The target is the nascent polypeptide-associated complex protein of Aeropyrum pernix.

Target sequence: MLPVNPRDLEKMMRRLGIKVEQLSADEARIVLGSGETMVFRSPTVIVMRAKGQPPMVYLVGDYTVEKPREETAAEITEEDVALVAEQAGVSMEEARKALEESGGDIAEAILRLKGEE

Starting nanobody, numbered sequentially along its chain: DVQLVESGGGLVQAGGSLRLSCAASGFTFGNSFMYWGRQAPGKGREWVSGIIWPGGSKAYASSVKGRFTISRDNAKNTLYLQMNNLKPEDTALYYCAKVVFFVDSSGLLAFGSYWGQGTQVTVSS

The predicted pose of the binder on its target:
């Protein structure tokens, strides 16, 4: 592959109205349709703009994937579990599991448990 | 990997026409900045025509403006160059190219290109 003169490419890009900007970023996050998030730490960010066109953004760097947080485990109290168990007529273990699956929503957890039995 | 395969070259009389095609694979074609270059015998490569994503603005070297038309078919991953009113000075090996942007070892934005093998166009008097 023969090298291309970078100045000739820059001239062509200017004739096409292409502007390129390199940005410093501490973090970039992409929230996917699945609910997962791609997390880039200190990525290189390149923004390409052309008149009359949507901008394009390149992210260069490693990333990790964060799953949607399971808020249910952190927000569930023993009082919530006891309420679900009493109302649905199930054990504390069954009630806790239903609450975890329902995102901590007591009414939904009870409905699920009553539908199972 | 990036693969670019040019076709449509040949021998043609001055004033004639040719249509070059470039079949592309190994990258997202619709997001790409593509161009045609050429290299005449005993000369360096020169830029001929470029087209931005997804099919927006086009640019032409002054020597071919008004005679050549660049286009792209994103559904077929194919780049085209329609060459009309060909002249003997258009005789060259024509290359399809994809522009690549990268960050060099100094942390600065840099440019490169992938080229195909090229297709020969010979225009006789």
């Amino acid at each position: 592959m023969l090298p291309v003169n970078p100045r000739d490419l820059e001239k062509m890009m200017r004739r096409l109205g292409i502007k390129v900007e390199q940005l410093s970023a501490d973090e970039a996050r992409i929230v996917l349709g699945s609910g997962e998030t791609m997390v880039f730490r200190s990525p290189t960010v390149i923004v390409m703009r052309a008149k009359g066109q949507p901008p394009m953004v390149y992210l260069v760097g490693d990333y990790t994937v964060e799953k949607p947080r399971e808020e249910t485990a952190a927000e569930i109290t023993e009082e919530d579990v006891a309420l679900v168990a009493e109302q649905a007529g199930v054990s504390m273990e069954e009630a806790r599991k239903a609450l975890e699956e329902s995102g901590g929503d007591i009414a939904e957890a009870i409905l699920r448990l009553k539908g199972e039995e | 990997d990036v693969q670019l395969v040019e076709s449509g070259g040949g021998l043609v009389q001055a004033g004639g026409s040719l249509r070059l095609s470039c079949a592309a694979s190994g990258f997202t074609f619709g997001n790409s900045f593509m161009y045609w270059g050429r290299q005449a015998p005993g000369k360096g490569r020169e830029w001929v025509s470029g087209i931005i994503w997804p099919g927006g603005s086009k640019a032409y070297a002054s020597s071919v403006k008004g005679r050549f038309t660049i286009s792209r078919d994103n559904a077929k991953n194919t780049l085209y160059l329609q060459m009309n009113n060909l002249k003997p000075e258009d005789t060259a090996l024509y290359y399809c190219a994809k522009v690549v942007f990268f960050v060099d070892s100094s942390g600065l934005l840099a440019f490169g290109s992938y080229w195909g093998q090229g297709t020969q166009v010979t225009v006789s008097s």

All structures and effects on binding described here are computed by a model, and none has been measured.

What happens when the starting nanobody receives K58T+F101L, in CDR2 and CDR3?

Result: The modelled likelihood of binding is about the same. Neither version can be placed reliably on the target, so there are no contacts to interpret. The start remains the incumbent, the best design so far.

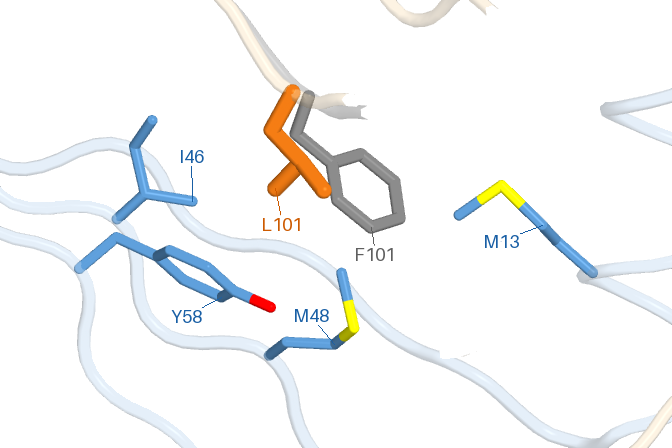
F101L near target M13, I46, M48 and Y58, with the old side chain gray, the new one orange and target residues blue. Each close-up shows one of several predicted models, with close polar atoms joined by dashes; only those that persist from model to model count as bonds in the text.

How does the binder fare with W53Y+G56T, a smaller aromatic ring and an added side chain in CDR2?

Result: The model finds it about as likely to bind. Its position on the target stays uncertain, and neither replacement is kept.

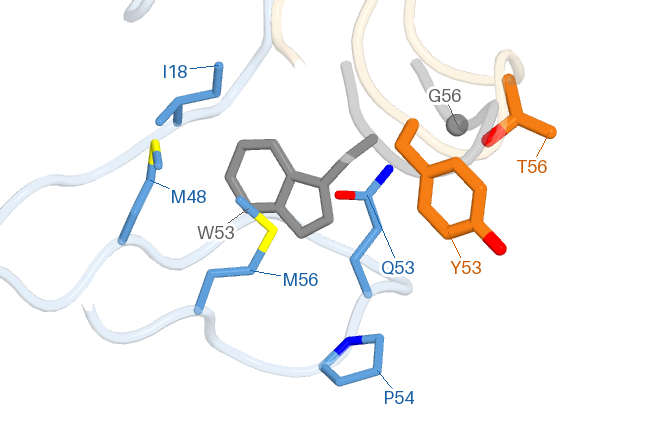
W53Y+G56T, with target I18, M48, Q53, P54 and M56.

What does Y35V+S57M do, exchanging hydroxyl-bearing side chains in CDR1 and CDR2 for nonpolar ones?

Result: Binding is predicted to be slightly less likely. No trustworthy structure is available to explain the dip, and the incumbent stays.

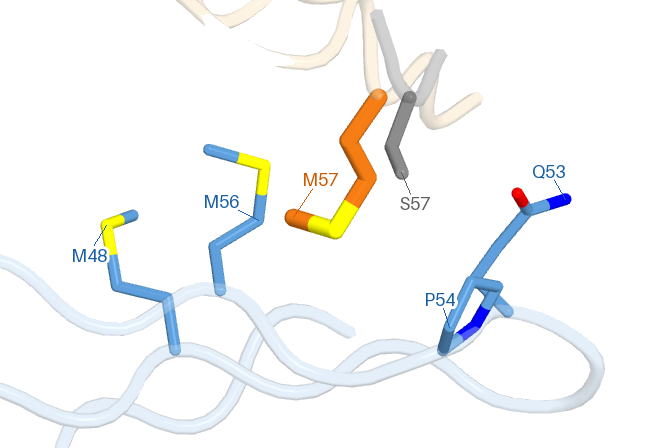
S57M near target M48, Q53, P54 and M56, with the old binder laid onto the new pose.

What if CDR3 gains bulk through V99F+G107N?

Result: The computed chance of binding hardly moves. The nanobody still has no well-defined placement, so the start remains the incumbent.

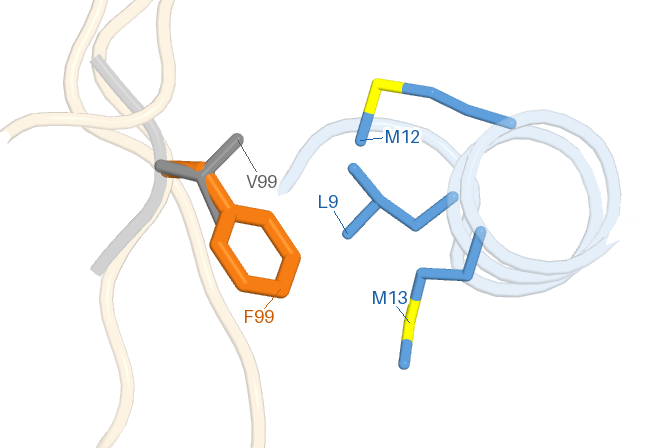
V99F, with target L9, M12 and M13.

What comes of putting proline into CDR3 with F101P?

Result: This design is more likely to bind, by the model, and becomes the incumbent. A credible complex now appears, with binder P101 against I46, M48 and Y58 on the target's strands. Proline's compact, nonpolar ring plausibly suits this hydrophobic patch, and its restricted backbone may hold the loop in a useful shape.

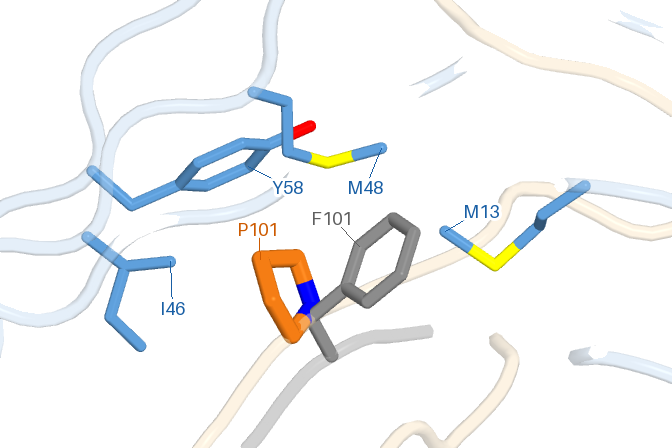
F101P, with target M13, I46, M48 and Y58.

How does leucine compare at that position, in P101L?

Result: The model rates binding as less likely. The packing against target I46, M48 and Y58 gives way to an uncertain placement. Leucine is also nonpolar, so hydrophobicity alone seems insufficient. P101 is retained.

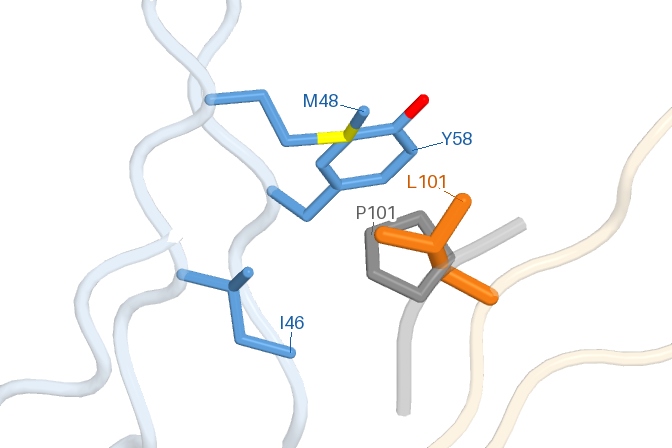
P101L, with target I46, M48 and Y58.

What about S57Y+P101W, which puts large aromatic side chains in CDR2 and CDR3?

Result: Binding becomes far less likely in the prediction, and the incumbent stands. Before, binder S57 grazes target L16 and binder P101 rests on the strands; afterwards, no dependable complex forms. Losing proline probably contributes, but the effects of the replacements cannot be separated.

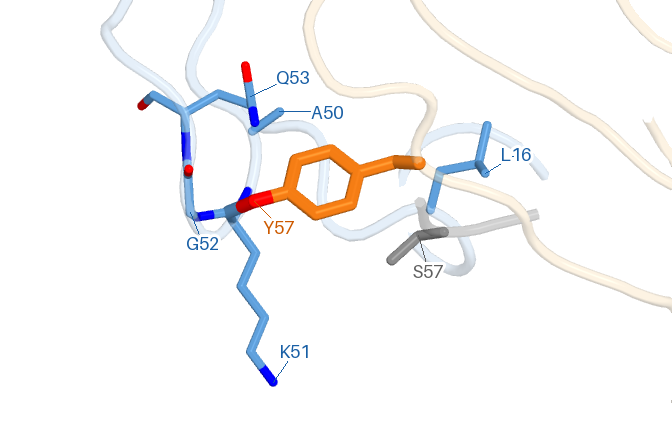
S57Y, with target L16, A50, K51, G52 and Q53.

What follows from P54D+F102G, which adds an acid to CDR2 and removes a ring from CDR3?

Result: The design is slightly more likely to bind, according to the model, and both replacements carry forward. Where binder P54 only brushes target Q53, D54 packs against it and forms a hydrogen bond, a natural pairing of carboxylate and amide. Binder F102 makes little contact with target I46, and G102 lightly meets target I46 and V60.

Elsewhere, binder Y35 gains packing against target L9, and binder S57 hydrogen-bonds to the backbone of target L16. Binder W53 loses its contact with target R49 and its hydrogen bond to the backbone of target P54. Either replacement could account for the small net gain.

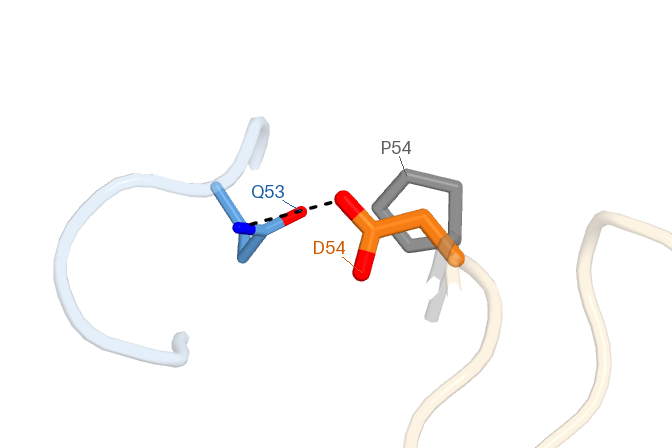
The binder's P54D, with target Q53.

How does P101L behave in this updated incumbent?

Result: The predicted likelihood of binding falls, so proline stays. This time the complex is defined, but L101 keeps only target M48, giving up I46 and Y58. Binder F111 also loses target V20, and new contacts elsewhere apparently do not compensate. Proline may help position the rest of CDR3.

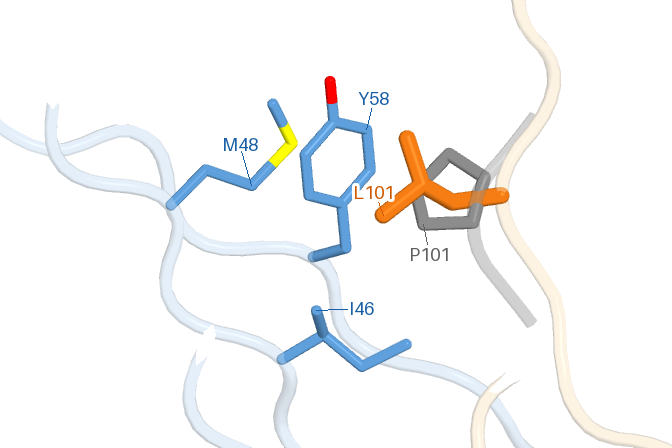
P101L beside target I46, M48 and Y58.

What is the effect of redistributing CDR2's aromatic bulk with W53Y+S57W?

Result: By the model, this design is less likely to bind, and it is set aside. Binder W53 lies against target M48, A50 and M56, whereas Y53 meets target Q53 and M56. Binder W57 only skims target L16 and K51, without serine's hydrogen bond to the L16 backbone. Binder F33 also shifts from target M12, M13 and L16 to M48 and A50, suggesting that the pair disturbs how the loops sit.

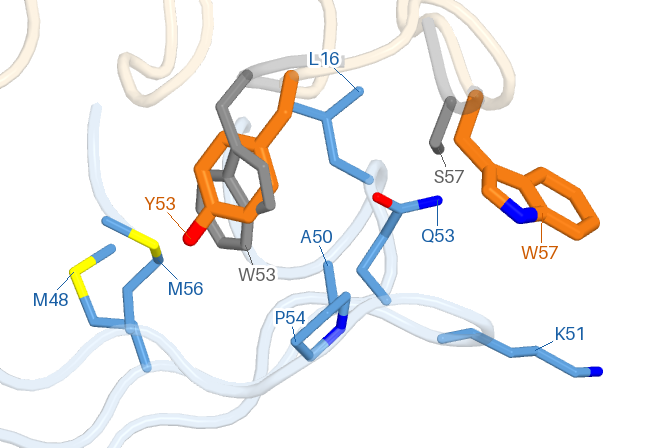
W53Y+S57W, with target L16, M48, A50, K51, Q53 and M56.

What happens when N31L trades an amide for a hydrocarbon in CDR1?

Result: Binding is slightly more likely in the model, and L31 joins the incumbent. Binder N31 packs against target M56, while L31 touches it only lightly here; binder A59 gains contact with target R15. Leucine is a reasonable neighbor for methionine, but the contacts do not clearly explain the gain.

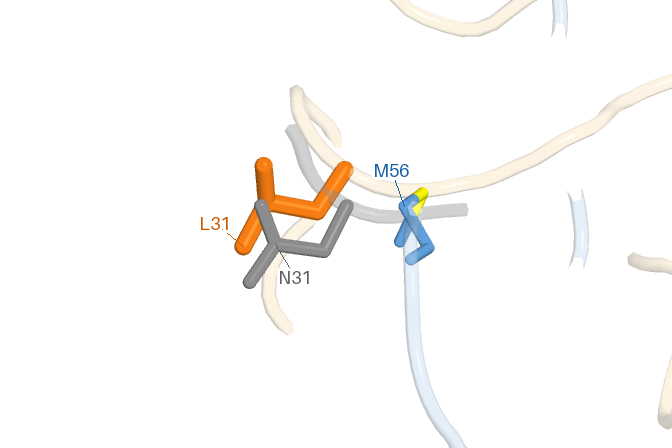
N31L, with target M56.

How does the design respond to F33V+L108K, a smaller side chain in CDR1 and a positive charge in CDR3?

Result: The model judges it more likely to bind, making it the incumbent. Binder F33 contacts target M12, M13, L16 and I18, whereas V33 contacts just M13. Binder V99 now reaches target M13 too, while binder I52 loses target L16. At binder position 108, both side chains merely graze target Q22. Less bulk might let the binder settle better against the helix, although the lysine's contribution is not isolated.

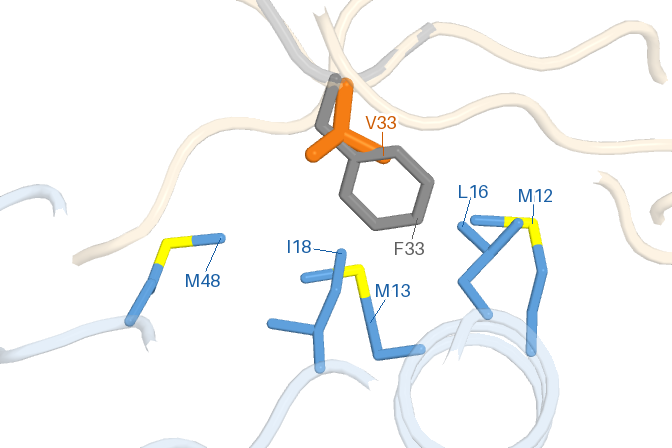
F33V, with target M12, M13, L16, I18 and M48.

What does a flexible, nonpolar side chain do in CDR3, with P101M?

Result: It makes binding less likely, by the model, and is not kept. M101 contacts target V20, M48 and Y58 but lacks proline's contact with target I46. Binder L31 and V33 lose their packing against target M56 and M13, respectively, and binder W53 loses a hydrogen bond to target Q53. These distant changes fit a role for proline in orienting the interface.

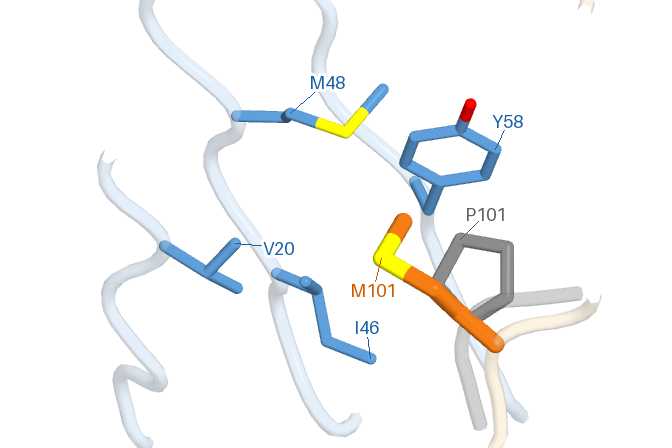
P101M, with target V20, I46, M48 and Y58.

What changes if D54S removes a negative charge from CDR2?

Result: The predicted chance of binding is essentially unchanged, and D54 stays. Serine also hydrogen-bonds to target Q53, which suggests that a neutral polar group can serve here as well as an acid.

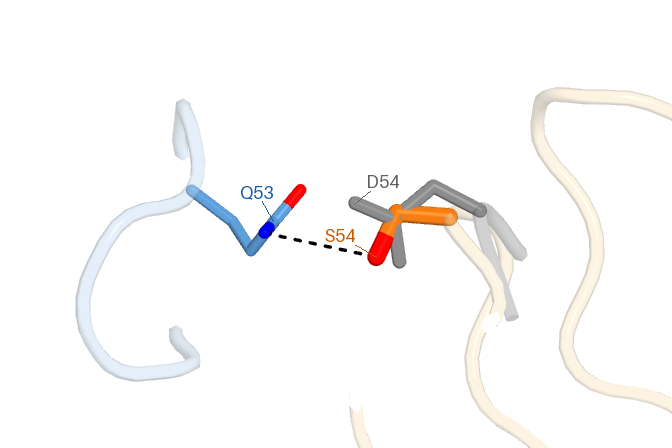
D54S, with target Q53.

Where does W53I+V99E lead, with a branched side chain in CDR2 and an acid in CDR3?

Result: This design is far less likely to bind in the model's view, so the incumbent holds. Binder I53 still meets target M56 and hydrogen-bonds to target Q53, now through its own backbone, but binder D54 loses its bond to that glutamine. Binder E99 lies against target M13 as valine does, while binder V33 loses that contact. Burying a charge beside methionine could be costly, though removing tryptophan may also matter.

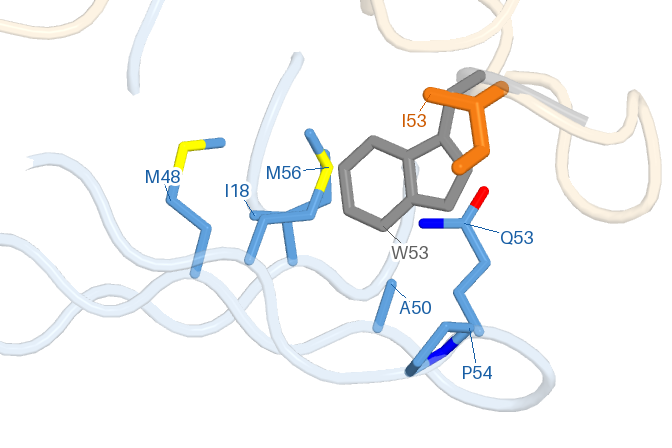
W53I, with target I18, M48, A50, Q53, P54 and M56.

What difference does a side chain make at a CDR3 glycine, in G107H?

Result: The model sees binding as about equally likely, and G107 remains. Both residues hydrogen-bond to target Q22 through their backbone, which may explain why the added ring matters little.

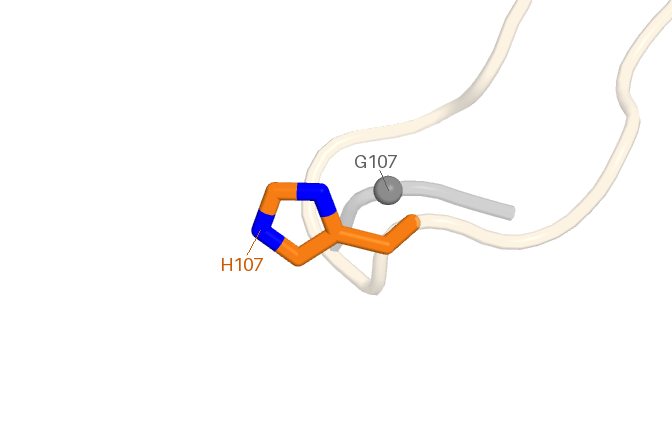
G107H, with no target residue close enough to be drawn.

How does CDR3 take P101W+K108Q?

Result: Binding is computed to be less likely, and neither replacement is adopted. W101 covers target I46, M48 and Y58, as proline does, and also reaches target V60. Binder Q108, like lysine, scarcely meets target Q22. However, binder V33 loses target M13, binder V103 loses target T44, and binder W53 loses its hydrogen bond to target Q53. Broader local contact may come at the expense of the overall fit.

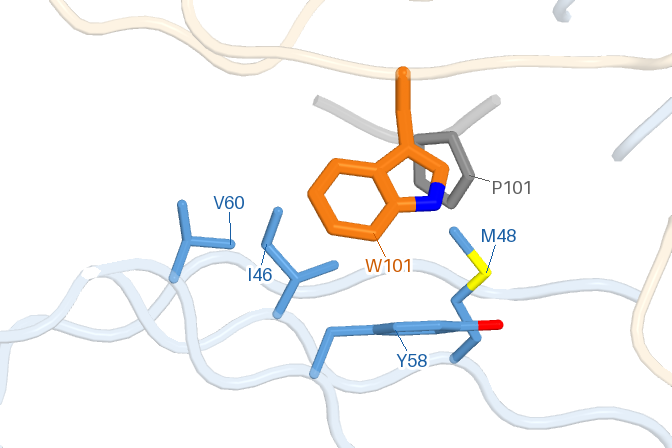
P101W, with target I46, M48, Y58 and V60.

What do the beta-branched side chains of L31I+S113V bring to CDR1 and CDR3?

Result: The model makes this design less likely to bind, leaving the incumbent in place. Binder I31 keeps leucine's contact with target M56. Where binder S113 brushes target L9, V113 packs against target V4 and forms a backbone-to-backbone hydrogen bond with target L2. Other contacts appear too, but binder Y35 loses target V4 and L9, and binder V33 loses target M13. The exchange seems unfavorable, though neither replacement is tested alone.

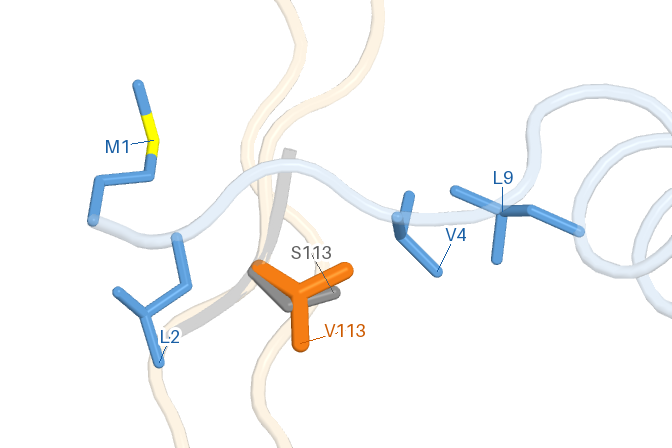
S113V, with target M1, L2, V4 and L9.

The best design overall carries N31L+F33V+P54D+F101P+F102G+L108K. It is predicted to be far more likely to bind than the start, with moderate confidence in the modelled interface.

Its sequence: DVQLVESGGGLVQAGGSLRLSCAASGFTFGLSVMYWGRQAPGKGREWVSGIIWDGGSKAYASSVKGRFTISRDNAKNTLYLQMNNLKPEDTALYYCAKVVPGVDSSGKLAFGSYWGQGTQVTVSS

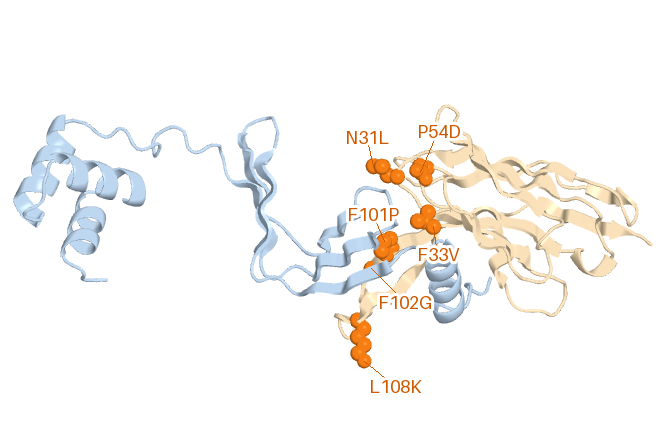
The whole final complex, with the target pale blue, the binder pale orange and side chains that differ from the start as orange spheres.

The predictions favor a binder that covers the nonpolar surface of this target's strands and helix. The clearest preference is for proline at binder position 101, against target I46, M48 and Y58. Nearby, binder V103 meets target T44, and binder L109 meets target V20 and I46. The binder's small, nonpolar V33 and V99 rest on target M13, while its aromatic Y35, W47 and F111 lie along the helix. Binder R45 and W115 contact the target's N-terminal end. Many of these roles rest on the modelled structure alone.

Around that core, the favored design has leucine at binder position 31 and tryptophan at 53 beside target M56, with aspartate or serine at 54 to hydrogen-bond with target Q53. Binder S57 bonds to the backbone of target L16. The binder's own backbone bonds to target Q22 through G107 and L109, and to target R15 through Y60.

The predictions argue against phenylalanine, leucine or methionine at binder position 101. With less certainty, because the replacements come in pairs, they also disfavor tryptophan there, large aromatics at 57, an acid at 99 together with isoleucine at 53, and L31I+S113V. Across these designs, they favor a good overall fit more than extra contact at any single position.